Mutations in a two-helix minibinder interface against a Holliday junction resolvase

The target is a Holliday junction resolvase from Acetobacteraceae, an enzyme of the class that cuts four-way DNA junctions. The chemical problem is a crowded, mixed surface. One helix presents acidic side chains, a lysine and several nonpolar residues within a few turns, while the neighboring strands and loop add arginines, a histidine and tryptophans. A binder here has to satisfy charges of both signs and cover greasy patches between them. Structures and binding effects alike are computed, with a model rating each interface, and nothing is measured.

Target sequence: MLLALDLSTHTGWAAAEPSDVPRAGVWHLRGDGIGAYGTALQDCLDDLHKLCRFTRVVMEAPLPPGAQTHAATARIQLGLAAAVEMWAYQLSIPCQEASASTVRKAVIGNGRAKKDDVMAWVRRKGWSAIDDNAGDALALWEYARHRGPMQMRSAA
Starting binder sequence: MTPAEREEKYRAPIRVAFEFHSMIRDFKARERDLRERGGPGAERDAERAAFRVRSLRELLEIIEAEAPLSNPEVARLHPEVLAEIEASR

A model of the two together, with the target as the first chain:
């Protein structure tokens, strides 16, 4: 199966075989500091992997250095990305990334699409998302399902 | 759909559901044990166990939507899953 992740303390996920209707959800990561957040994320990944048996993972690319003005948010975003990369590496699962603007341009037709535009797109697909975190994960999943491993940037 | 076709369609999700129910039971016991004994890091480890239970329950809702144990034909094929649900209450 293909897994797509929108990484934050409210991590959105989307999962299916590329030809199937995707499932989506949100993990509300809890704890004090990136060690707790990263551990909670890897625990969730382990459990979802038991159900889905992932062969490929894609995540939203972290913002470039200097684009994030809040140091604590930047640390969390990079730390969660590293936790996913480590988890995928240990299981020999390819891990790739794409920027939010690239995904929204390809999937919705507007690289500057807002969260309401993403949610409207999810509804037009006939899919469900509990919030914009799950919606962004679905958009990334849709982007990636038509693209092979060599057509997307490796996270590593 | 025949019972054999239903079992084949749902075999892997039903076995994963059985495992998740067993894990929920174990993590609930772990949480309870940690909160009773206390000590350094026990509250943090208990919270991690509680979080795992909540996450697993969300995954079980997904499995139920695809292979509803409320369907008598599915339930009859998998009595061990029904017993595990009762044990996890």
């Amino acid at each position: 199966m293909l897994l797509a992740l929108d990484l934050s303390t409210h991590t959105g996920w989307a999962a299916a075989e590329p030809s199937d209707v995707p499932r989506a959800g949100v993990w509300h990561l809890r704890g004090d500091g990136i060690g707790a957040y990263g551990t909670a994320l890897q625990d969730c990944l382990d459990d979802l992997h038991k159900l889905c048996r992932f062969t490929r993972v894609v995540m939203e690319a972290p913002l470039p250095p200097g684009a994030q003005t809040h140091a604590a948010t930047a640390r969390i975003q990079l730390g969660l990305a590293a936790a996913v990369e480590m988890w995928a590496y240990q299981l020999s699962i390819p891990c790739q990334e794409a920027s939010a603007s690239t995904v929204r341009k390809a999937v919705i037709g507007n690289g500057r699409a807002k969260k309401d535009d993403v949610m409207a797109w999810v509804r037009r697909k006939g899919w469900s998302a509990i919030d914009d975190n799950a919606g962004d994960a679905l958009a990334l999943w849709e982007y990636a399902r038509h693209r092979g491993p060599m057509q997307m940037r490796s996270a590593a | 759909m025949t019972p054999a076709e239903r079992e084949e369609k749902y075999r892997a999700p039903i076995r994963v559901a059985f495992e998740f129910h067993s894990m929920i039971r174990d993590f609930k016991a772990r949480e309870r044990d940690l909160r009773e004994r206390g000590g350094p890091g026990a509250e943090r480890d208990a919270e991690r166990a509680a979080f795992r239970v909540r996450s697993l329950r969300e995954l079980l809702e997904i499995i139920e939507a695809e292979a509803p144990l409320s369907n008598p034909e599915v339930a009859r094929l998998h009595p061990e899953v029904l017993a595990e649900i009762e044990a996890s209450r």

The binder is an 89-residue minibinder that meets the target through two helices. Helix 1 lies near the target's K50 and L51. Helix 2 runs along the target helix from T39 to L51 and reaches W13, R23 and the loop at L29 and R30. Each variant below is compared with the incumbent, the best design up to that point.

1. The first variant carries R52F. With R52F in place, the binder is predicted to underperform the running best by a wide margin. R52 sits on helix 2, where in the incumbent it lies against the target's D43 and forms salt bridges with D43 and D47. The model does not place the variant reliably, so no new contacts can be read. A likely reason is that phenylalanine, being uncharged, cannot pair with the two acids. The starting design remains the incumbent.

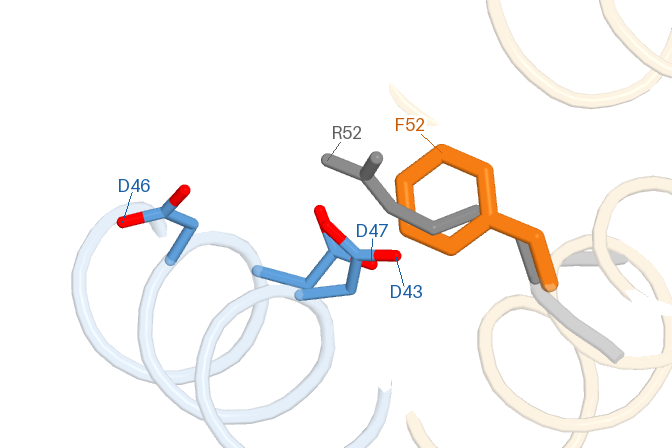
Close-up of R52F laid onto the earlier design's pose, with the old side chain in gray, the new one in orange and the target's D43, D46 and D47 in blue. Only one of the repeated predictions is pictured each time, with dashes for its possible hydrogen bonds; the description keeps to bonds found in a majority of the models.

2. The next variant carries R54E. The short version for R54E: likely better binding. Position 54 is on helix 2, near the target's loop. The binder's R54 sits close to the target's R30, two positive charges side by side; E54 forms a salt bridge with R30 instead. The gain probably comes from turning a repulsion into an attraction. R54E is carried forward, and the design containing it becomes the incumbent.

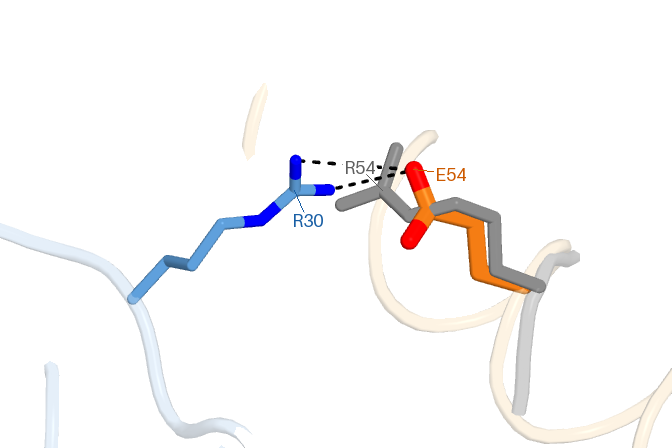
Close-up of R54E, with the target's R30 drawn.

3. This variant adds F51R to the new incumbent. When you put F51R into the binder, predicted affinity for the target falls. F51, on helix 2, covers the target's H28, L29, R30, A40 and C44. R51 keeps only its contact with R30, whose positive charge it shares. V16 and R52 pick up contacts with K50 and D47, but these do not offset the loss in the prediction. The simplest inference is that a charged side chain is a poor replacement for a nonpolar one over A40 and C44. F51 stays.

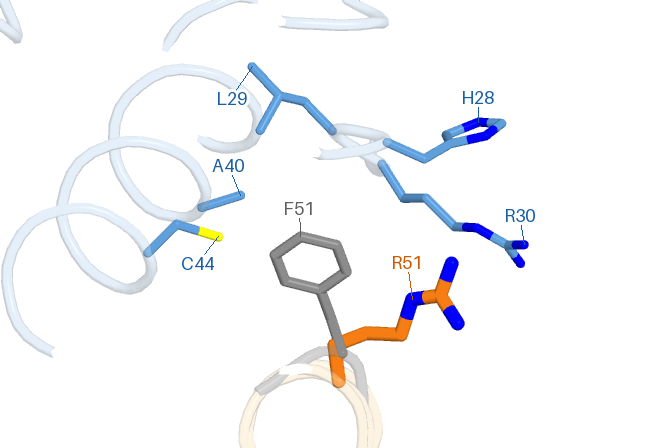
Close-up of F51R, with the target's H28, L29, R30, A40 and C44 drawn.

4. Here the mutation is R52L. Our model suggests that R52L severely hinders recognition of the target. The contacts at stake are again the binder arginine's salt bridges with the target's D43 and D47. As with R52F, the modelled pose is too uncertain to show what replaces them. Leucine is nonpolar but not aromatic, so the shared fault of the two substitutions is plausibly the missing positive charge. The incumbent keeps R52.

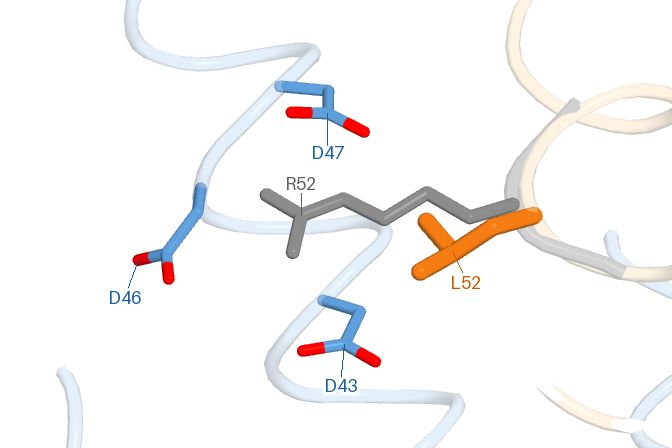
Close-up of R52L laid onto the earlier design's pose, with the target's D43, D46 and D47 drawn.

5. The variant E54D revisits the glutamate already carried forward. With E54D in place, the binder is predicted to match the running best. Aspartate is one carbon shorter than glutamate but has the same charge, and the salt bridge with the target's R30 persists. This suggests that the negative charge matters more here than the exact length of the side chain. With no clear gain, the incumbent keeps E54.

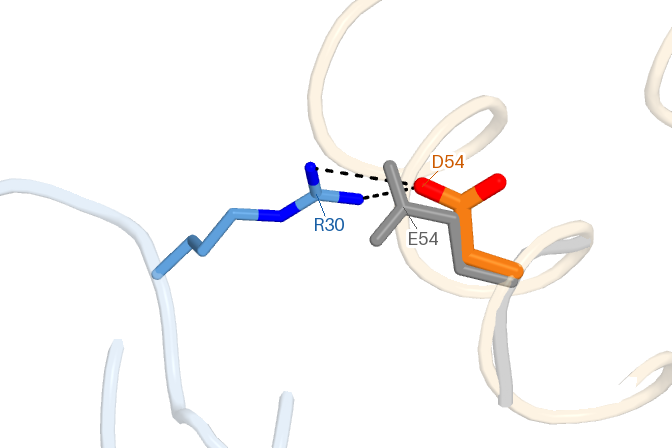
Close-up of E54D, with the target's R30 drawn.

6. Three mutations on helix 2 come together: F51N/I62K/E66W. The short version for F51N/I62K/E66W: likely much worse binding. In the incumbent, F51 covers the H28 to R30 stretch along with A40 and C44, I62 rests against the target's W13 and R23, and E66 forms a salt bridge with R23. None of the replacements has a reliably modelled position. Together they remove two nonpolar contacts and one charge pair, which may account for the drop, but the share due to each mutation cannot be told. None is kept.

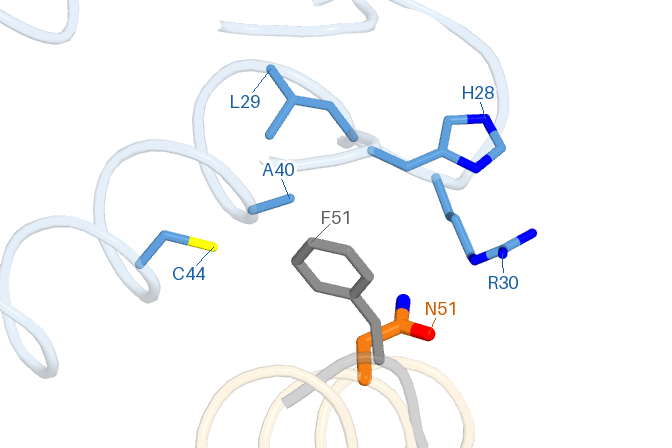
Close-up of F51N, with the target's H28, L29, R30, A40 and C44 drawn.

7. The next variant carries I63L. When you put I63L into the binder, predicted affinity for the target falls. I63, on helix 2, sits firmly against the target's L51, whereas L63 makes only a glancing contact with it. The two side chains have the same atoms, branched differently, so the loss appears to concern shape rather than greasiness. I63 stays in the incumbent.

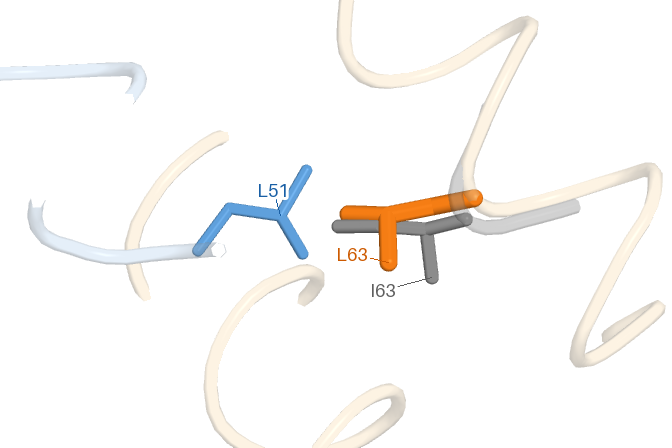
Close-up of I63L, with the target's L51 drawn.

8. This variant carries E66Y, near the end of helix 2. Our model suggests that E66Y hinders recognition of the target. The binder's E66 forms a salt bridge with the target's R23. Y66 still lies against R23, but without a negative charge to pair with it. Contact alone therefore seems to be worth less here than contact with the opposite charge. The incumbent retains E66.

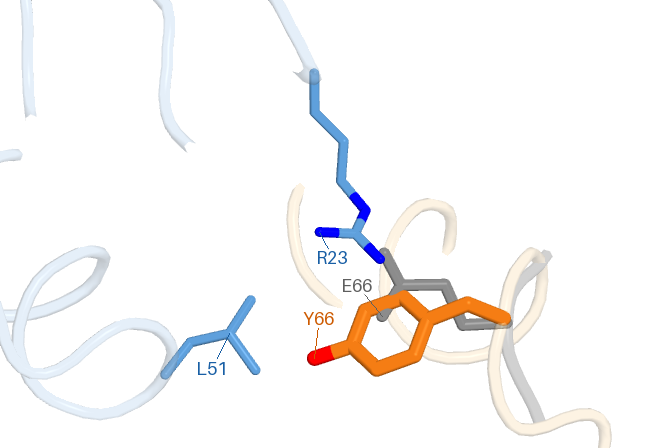
Close-up of E66Y, with the target's R23 and L51 drawn.

9. Now the small A50 becomes leucine, as A50L. With A50L in place, the binder is predicted to underperform the running best. A50 is on helix 2 and only grazes the target's R30; L50 has no lasting contact with the target at all. Elsewhere V16 gains contact with K50, and R52 with D47. The contacts do not explain the loss: little is given up at position 50, and the other changes look favorable. A50 stays.

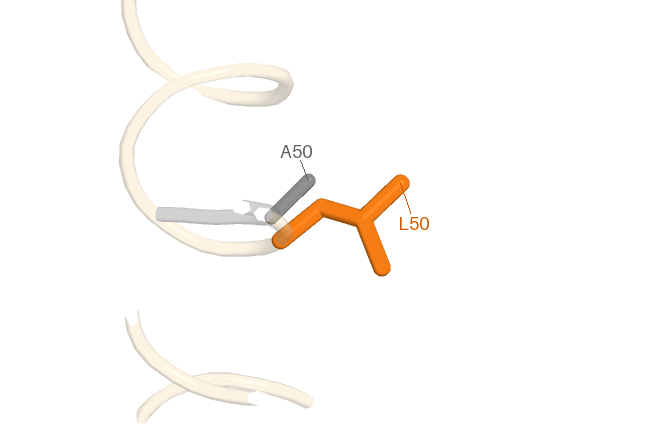
Close-up of A50L, where no target residue is close enough to be drawn.

10. Position 52 returns with a milder swap, R52K. The short version for R52K: likely much worse binding. Lysine keeps the positive charge and the salt bridge with the target's D47, but the contact and salt bridge with D43 both disappear. New contacts from V16 to K50 and from F20 to D47 do not rescue the prediction. Charge alone seems insufficient; the larger, flatter head of arginine may be needed to serve both acids. The incumbent still carries R52.

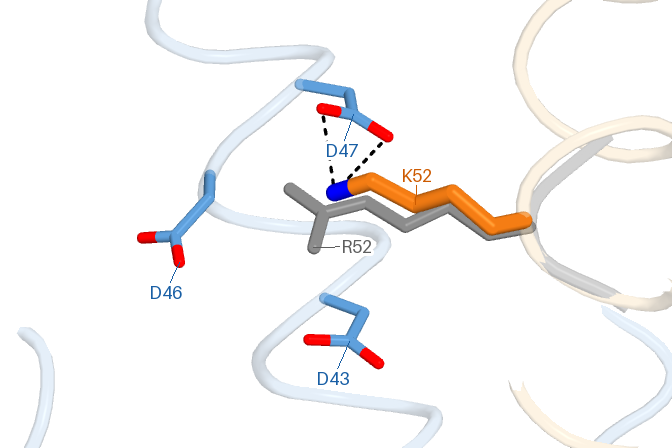
Close-up of R52K, with the target's D43, D46 and D47 drawn.

11. The next variant combines F20Y/S55T/L56I. When you put F20Y/S55T/L56I into the binder, predicted affinity for the target holds. On helix 1, Y20 keeps the contact of F20 with the target's K50 and adds a hydrogen bond to the backbone of D47. On helix 2, T55 lies against C44, where S55 only grazed C44 and W27, and I56 keeps the contact of L56 with D47. V16 and R52 also gain contacts, with K50 and D47. Why these additions bring no net gain is not evident from the contacts. The three mutations are not carried forward.

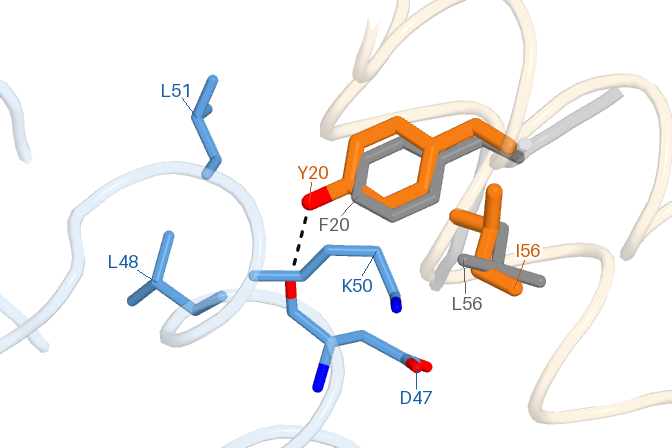
Close-up of F20Y and L56I, with the target's D47, L48, K50 and L51 drawn.

12. This variant carries R48E. Our model suggests that R48E severely hinders recognition of the target. R48, on helix 2, lies against the target's T39 and forms a salt bridge with D43. E48 holds no lasting contact. Glutamate has the same negative charge as D43, so repulsion probably takes the place of attraction. R48 remains.

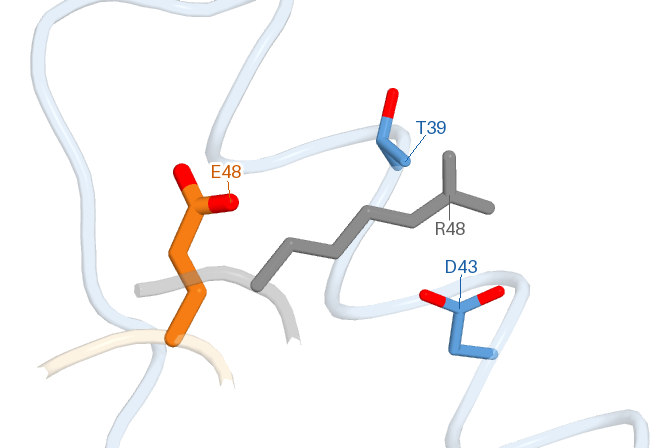
Close-up of R48E, with the target's T39 and D43 drawn.

13. Two familiar mutations come back with a new partner, as S55T/L56I/L69E. With S55T/L56I/L69E in place, the binder is predicted to outperform the running best. T55 again settles against the target's C44, and I56 still contacts D47. Position 69 lies in a loop and has no lasting contact with the target before or after the change. V16 gains contact with K50, and F20 with D47. The contact with C44 may help, but it was also present alongside F20Y without a gain, so no single mutation can be credited. All three are carried forward, joining R54E in the new incumbent.

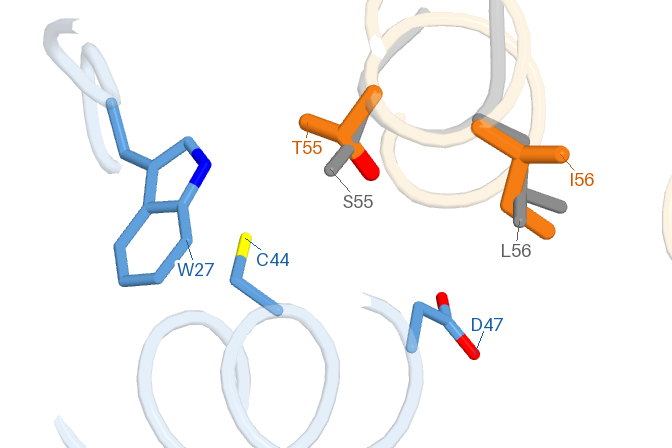
Close-up of S55T and L56I, with the target's W27, C44 and D47 drawn.

14. F51R is now placed in the updated incumbent. The short version for F51R: likely much worse binding. F51 again covers the target's H28, L29, R30, A40 and C44, and R51 again keeps only R30. F20 exchanges its contact with D47 for one with L51. As before, the probable cause is lost nonpolar cover over A40 and C44. The predicted drop is larger than in the earlier background, for which the contacts give no clear reason. F51 stays.

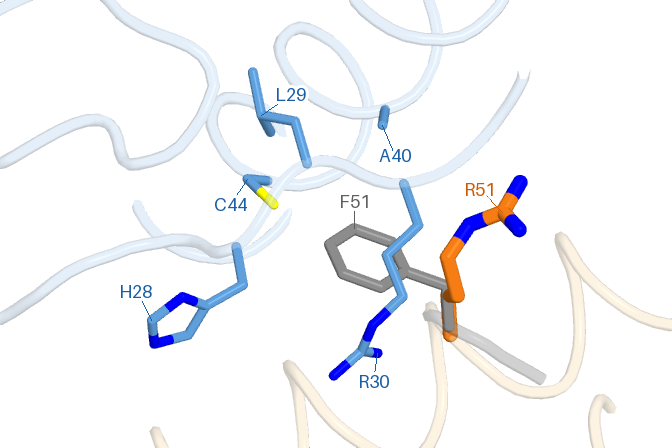
Close-up of F51R in the updated design, with the target's H28, L29, R30, A40 and C44 drawn.

15. On helix 1, the mutation is E19R. When you put E19R into the binder, predicted affinity for the target falls. E19 lies against the target's K50 and forms a salt bridge with it. R19 still touches K50, but now as a like charge. R52 also comes near K50, and F20 loses its contact with D47. Replacing an attraction with a repulsion is the likely reason for the loss. E19 is retained.

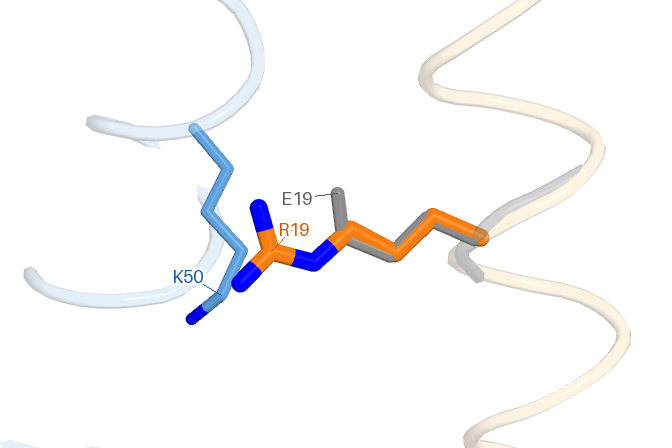
Close-up of E19R, with the target's K50 drawn.

16. The variant P13L changes the early part of helix 1. Our model suggests that P13L enhances recognition of the target. P13 has no lasting contact with the target, while L13 grazes R23 and L51. F20 moves its contact from D47 to L51, and R52 gains one with D47. The added nonpolar surface near L51 may contribute, though such light contacts explain the gain only in part. P13L is carried forward.

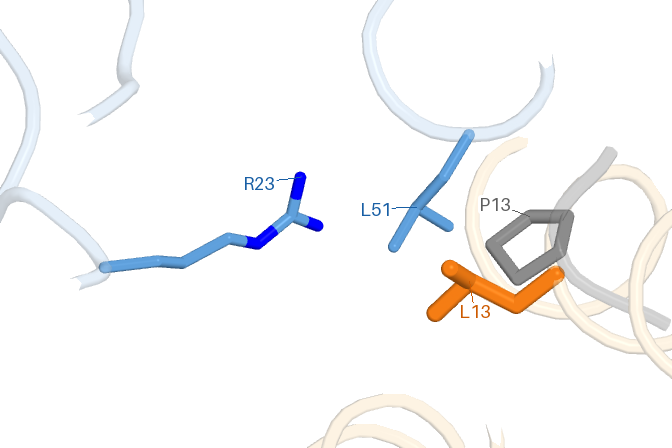
Close-up of P13L, with the target's R23 and L51 drawn.

The overall best design is therefore the starting binder with P13L/R54E/S55T/L56I/L69E. It is predicted to bind far better than the starting design, and its modelled interface is confident.

Final binder sequence: MTPAEREEKYRALIRVAFEFHSMIRDFKARERDLRERGGPGAERDAERAAFRVETIRELLEIIEAEAPESNPEVARLHPEVLAEIEASR

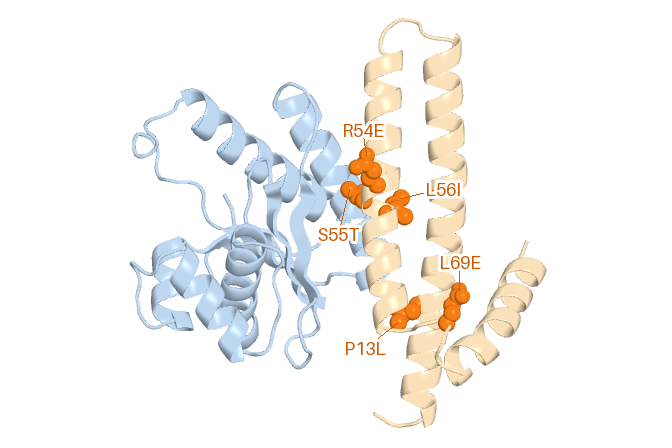
The whole final complex, with the target in pale blue, the binder in pale orange and the side chains that differ from the start shown as orange spheres.

What this target wants from a binder

The predictions favor matching each charge on the target with its opposite. Facing the acids D43 and D47, the binder needs arginine at position 52: phenylalanine, leucine and even lysine are all predicted to be far worse. Arginine at 48 also suits D43, and glutamate there is strongly disfavored. Facing the target's basic residues, the binder does best with acids: E19 toward K50, E66 toward R23, and glutamate or aspartate at 54 toward R30.

Between these charges, the predictions favor nonpolar side chains of the right shape. F51 covers A40, C44 and the nearby loop, and arginine fails there in two backgrounds. I63 suits L51 better than leucine does. I62 rests against W13 and R23, but its only replacement came within a failed triple, so its own weight is unknown. Alanine is preferred over leucine at 50, for reasons the contacts do not show.

Other lessons are looser. Leucine at 13 is favored over proline, with only light contacts to account for it. Threonine at 55 and isoleucine at 56 belong to a favorable combination with E69, but their separate effects are unresolved, as is that of tyrosine at 20. The main things to avoid are placing like charges together, leaving D43 without its arginine partners, and putting a charged side chain where F51 covers the nonpolar patch.